User: The target is a peptidoglycan-binding domain-containing protein from an unclassified Kitasatospora.

Target sequence: MKLRRTSRAAVSLGVAALSLFAFTGTAQATADMPYVGYGYPNLPAAVRCAQDFSNLFGGYWPPIIVDGKYGPDTNWAIKQFQSHMVRTGQYNLTVDGVVGKATGSAMLQLAWQAGIRDARYGQCYAALPNTL

Starting minibinder: EELSEEQKKLVQKFLHKNRDELQELFEKGDYEGIYKLFLEKGKDLSEDPKFAETITFEAFKKFVKELKETHEKYNPQ

A model of the two together, with the target as the first chain:
Amino acid sequence: MKLRRTSRAAVSLGVAALSLFAFTGTAQATADMPYVGYGYPNLPAAVRCAQDFSNLFGGYWPPIIVDGKYGPDTNWAIKQFQSHMVRTGQYNLTVDGVVGKATGSAMLQLAWQAGIRDARYGQCYAALPNTL
Amino acid sequence: EELSEEQKKLVQKFLHKNRDELQELFEKGDYEGIYKLFLEKGKDLSEDPKFAETITFEAFKKFVKELKETHEKYNPQ
């Protein structure tokens, strides 16, 4: 039974499905995290958060454009952020231009500690990979 | 007074694209030099080559200083 609308069948299950989480379980079944980096999904909301927090906390000036698009400038900025955290001893991050769980957690923790606790924080907490 | 969102985007685009040349100017606090460079480079950064000229020096300086103050606030030593 291969309905192109398996999402509908999933919706049926999803009423049980209260586990609309089945789609997040499908995401778990793919085992993909919404990482930011070359070869990753680069969802626009996650990329904007990575760009914004890199500009704020990355120790470099002037900022890069925050446009939700991952490219060489965003790769550079994330590496600047990661390198800055290592140099200052604030976080032990890999300098690879990839926002995975460690880098995403560091960005969100810095935002929270800096008093960024509004809708932007909530959106970025939902968008960035993290273990918080 | 306060820049429009389109004006802010132009300033941020300028800052990004000219970051290497801007390093010494920012280190010296030479906002007049930064603004002159902005007017020069801004001609090529928007569809209307006169759009940068709609931004006065005082509005430009205020916005860039606010961006830099935010950077310094959130980027402890």

Reply: All structures and outcomes here are computed predictions, so real binding may differ.

User: The first candidate combines R19E and N75S. Binder R19 rests against target P62 and W76, while binder N75 touches target F57 and hydrogen-bonds to the G59 backbone. How does it compare with the starting design, our reference?

Reply: It ranks far lower and cannot be placed reliably on the target. Reversing one side chain's charge and shortening the other may both cost contacts, but their effects are not separated.

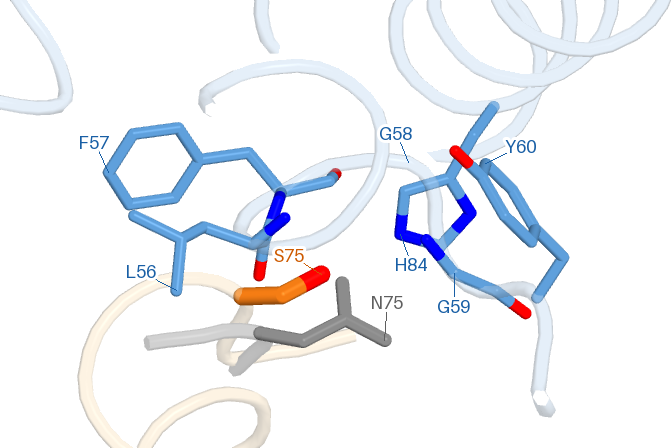
N75S laid onto the starting pose, with the old side chain gray, the new one orange and target residues, including F57 and G59, blue. In every panel, a dashed line is a polar contact in that particular model; the description keeps to bonds found in a majority of the models.

User: What about L22M with L67F? Binder L22 has no consistent target contact, and L67 lies against the target's W61.

Reply: Predicted affinity decreases sharply, and the binding position becomes uncertain. Phenylalanine may be too bulky beside W61, though L22M could also disturb the binder.

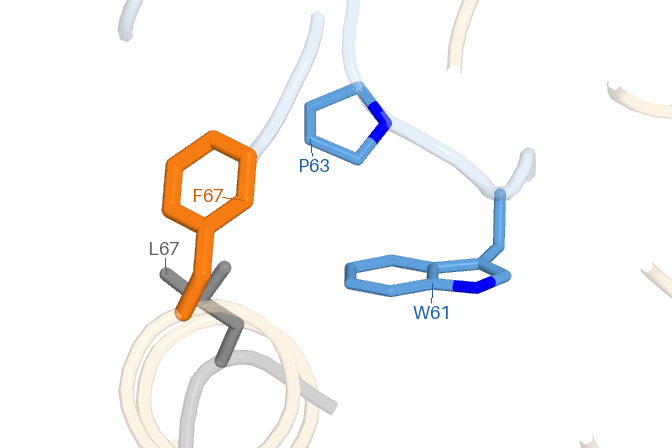
L67F beside target W61 and P63.

User: Suppose N75F alone replaces the asparagine that meets target F57 and G59.

Reply: That scores below the reference, with no dependable pose. A phenyl ring cannot make the hydrogen bonds of an amide, which probably matters beside exposed target backbone.

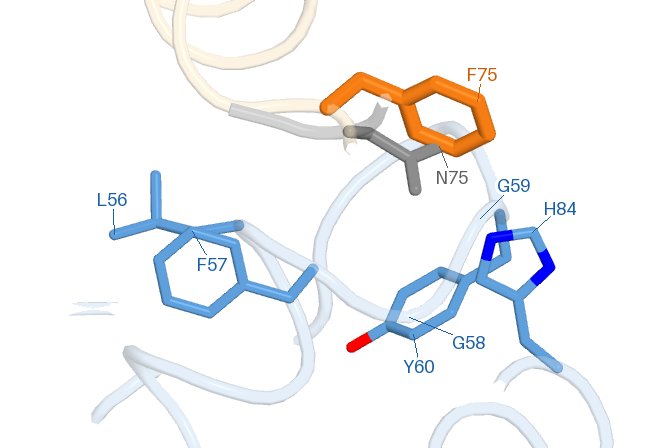
N75F near target L56, F57 and G59.

User: Binder Y74 nestles among target L56, F57, A114 and I116. What does Y74W do?

Reply: The candidate ranks much lower. Its contacts are unresolved, but this hydrophobic patch may fit a single ring better than the broader indole.

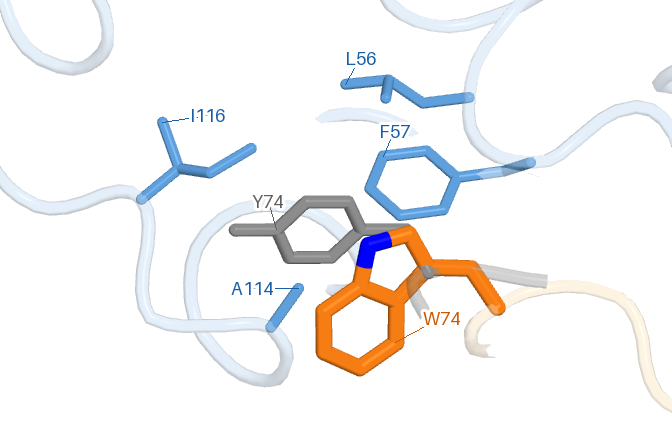
Y74W among target L56, F57, A114 and I116.

User: And K13R, where the lysine leans on target I65?

Reply: Predicted affinity is essentially unchanged, so K13 stays. Arginine also touches I65, presumably because both side chains offer a similar hydrocarbon stem.

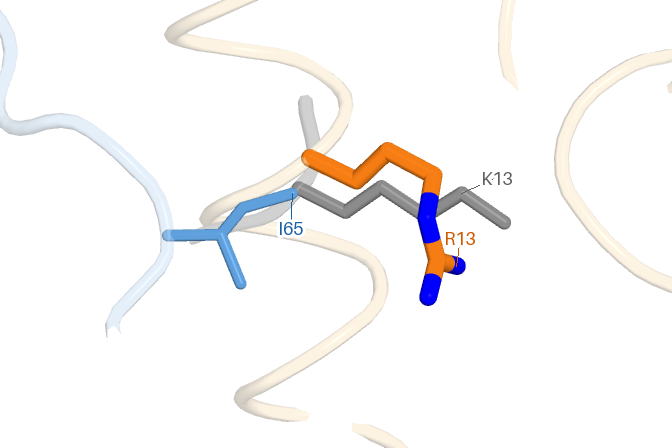
K13R next to target I65.

User: How does R19M fare, replacing the arginine against target P62 and W76?

Reply: It ranks lower, and its placement is unreliable. A long nonpolar chain seems insufficient here, suggesting that arginine's flat, charged tip contributes.

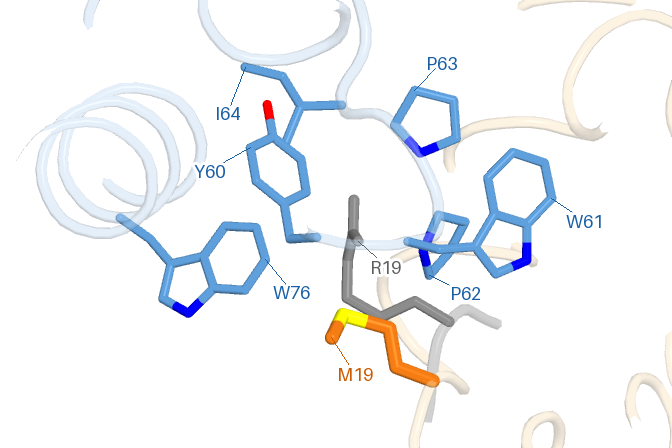
R19M near target P62 and W76.

User: Binder H16 touches target I64 and hydrogen-bonds to D73. What happens with H16R?

Reply: It scores about level with the reference and is not kept. Arginine retains both neighbors and forms a salt bridge with D73. Binder L67 gains contact with target P63, while binder Q23 loses its hydrogen bond to target W61, so the changes may cancel.

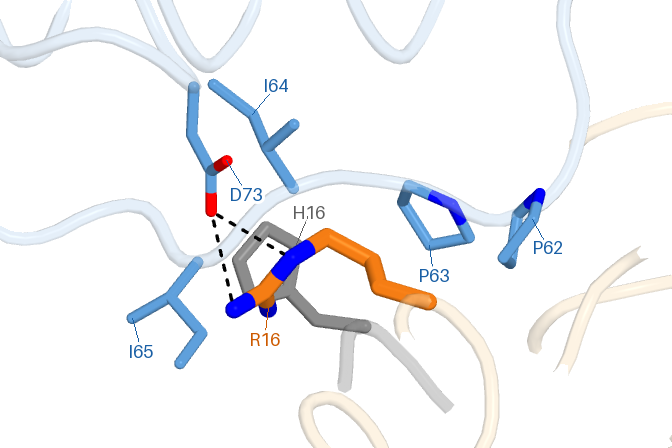
H16R beside target I64 and D73.

User: What if R19E is paired with N75Q, changing the residues that meet target P62 and W76, and F57 and G59, respectively?

Reply: Predicted affinity decreases, leaving no trustworthy pose. The drop is smaller than with R19E and N75S, hinting that an amide at binder position 75 is easier to accommodate than serine.

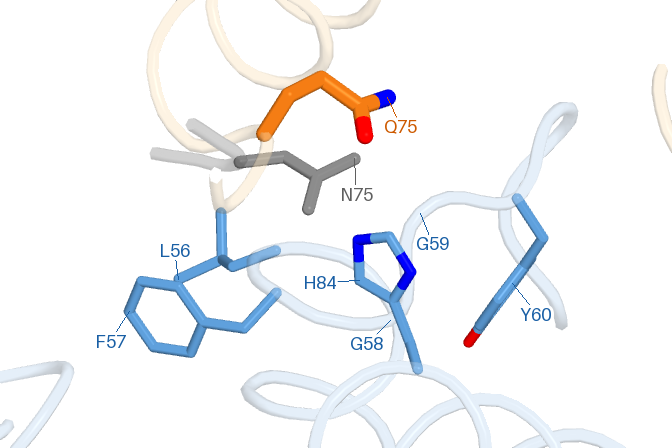
N75Q near target F57 and G59.

User: L67V shortens the leucine lying against target W61. What follows?

Reply: The candidate scores far below the reference, without a clear binding position. Valine may fall short of the tryptophan, and its beta-branching is less suited to a helix.

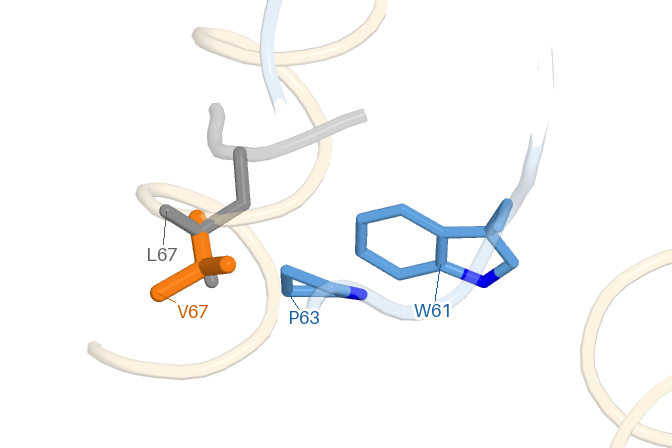
L67V beside target W61 and P63.

User: Binder Q23 hydrogen-bonds to the backbone of target W61. How about Q23D?

Reply: The rank hardly moves, and Q23 stays. The shorter aspartate makes no consistent target contact, so that hydrogen bond appears dispensable.

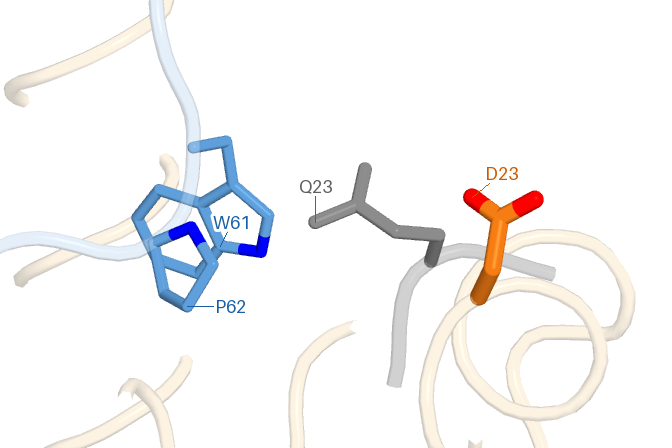
Q23D near target W61 and P62.

User: Q23H changes that same glutamine, together with H71A. Binder H71 touches target Y60 and W61 and hydrogen-bonds to the Y60 backbone. What is the result?

Reply: There is a large decrease in predicted affinity, and the complex is poorly defined. Since Q23D is tolerated, losing the ring at 71 is the likelier cause, although Q23H cannot be ruled out.

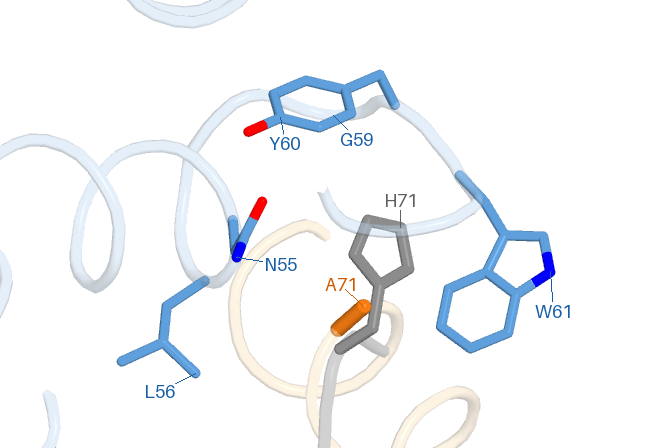
H71A beside target Y60 and W61.

User: Consider V64H with L67H. Binder V64 only grazes target W61, while binder L67 sits against it.

Reply: This pair ranks far lower and has no reliable pose. Two polar rings may be hard to bury where aliphatic side chains sit in the reference, though either mutation could be responsible.

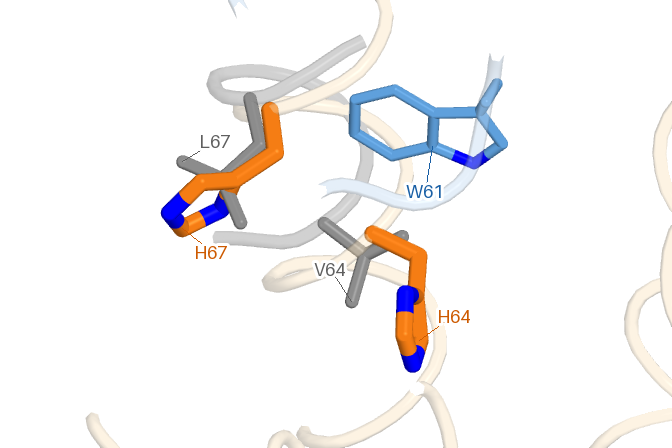
V64H and L67H near target W61.

User: What about K68Y with H71Y? Both original residues touch target W61, and the histidine also meets target Y60, hydrogen-bonding to its backbone.

Reply: The candidate ranks higher and becomes the reference. Binder Y68 contacts W61, and Y71 spreads across target G59, Y60 and W61 without the hydrogen bond. Broader aromatic packing is a plausible reason, but neither mutation can be credited alone.

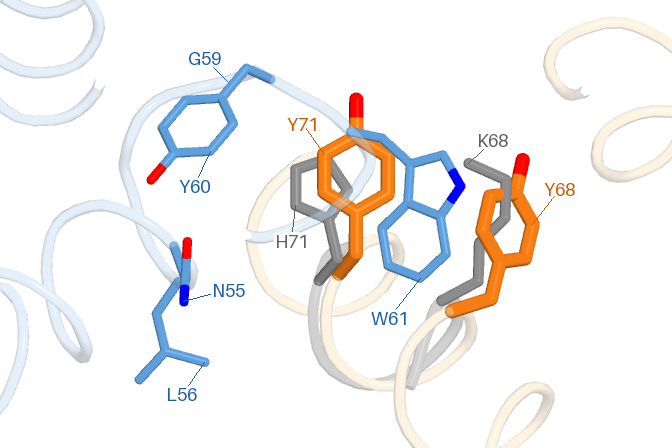
K68Y and H71Y with target G59, Y60 and W61.

User: In this reference, binder Q12 touches target I65. What does Q12M do?

Reply: Predicted affinity increases, and the mutation is carried forward. Methionine keeps I65 and also reaches target P63, two nonpolar residues that likely suit it better than they suit an amide.

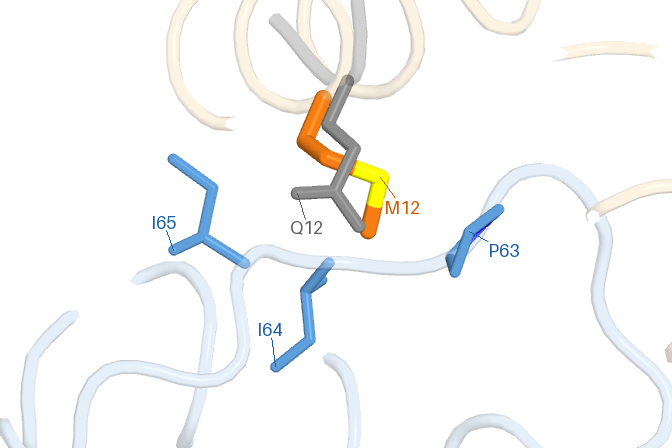
Q12M beside target P63 and I65.

User: How do H16F and F26H fare together? Binder H16 now touches target I64, D73 and W76, hydrogen-bonding to D73, and binder F26 meets target W61.

Reply: They score above the reference, and both are kept. F16 has the same neighbors without the hydrogen bond, and H26 still meets W61. Binder K13, V64 and Y71 pick up contacts with target I65, W61 and G59, respectively. Binder R19 loses target W76, and binder Q23 and L67 lose their W61 interactions. Phenylalanine may pack better against I64 and W76, but its share of the gain is unknown.

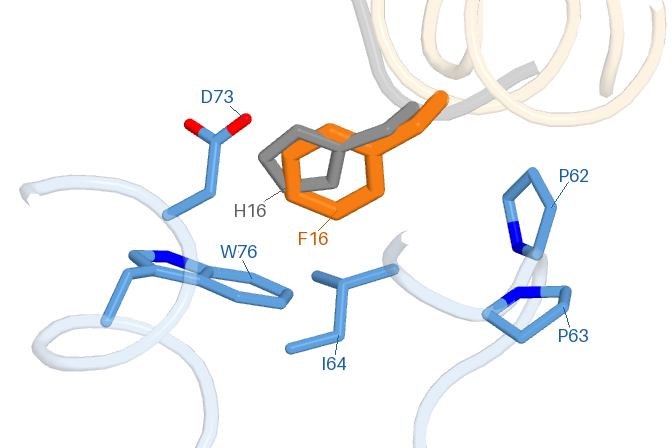
H16F among target I64, D73 and W76.

User: Binder T70 just brushes target L56. What happens with T70I?

Reply: It ranks higher, making it the reference. Isoleucine also only brushes L56. Binder Q23 regains its hydrogen bond to target W61, and binder K13 leaves target I65. These contacts do not clearly explain the gain.

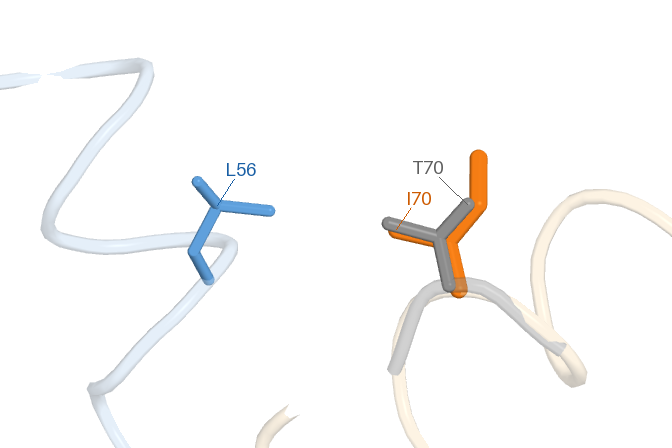
T70I near target L56.

User: Which design is best overall?

Reply: The one carrying Q12M, H16F, F26H, K68Y, T70I and H71Y. It scores far above the start, with a confidently predicted interface.

Its sequence: EELSEEQKKLVMKFLFKNRDELQELHEKGDYEGIYKLFLEKGKDLSEDPKFAETITFEAFKKFVKELYEIYEKYNPQ

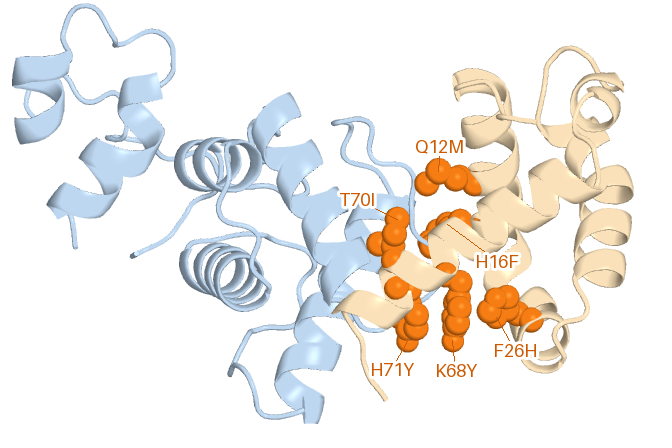
The whole final complex, with the target pale blue, the binder pale orange and side chains that differ from the start as orange spheres.

User: What does this target want from a binder?

Reply: The predictions favor aromatic and nonpolar packing along the target loop from G59 to I65. Target W61 is central, surrounded by binder H26, V64, Y68 and Y71. Further along, binder L15 covers target P62, binder L67 meets target P63, and methionine at binder 12 spans P63 and I65. Binder F16, introduced together with H26, lies against target I64 and W76.

They also favor arginine at binder 19, leucine at 67, isoleucine at 70, tyrosine at 74 for the patch around target F57, and asparagine at 75 for hydrogen bonds to the backbone of target L56 and G59.

They disfavor tryptophan at 74, valine at 67, methionine at 19 and phenylalanine at 75. Glutamate at 19, rings at 67 and alanine at 71 also look risky, although they appear only in paired mutations. Adding a salt bridge to target D73 brings no net gain in predicted affinity.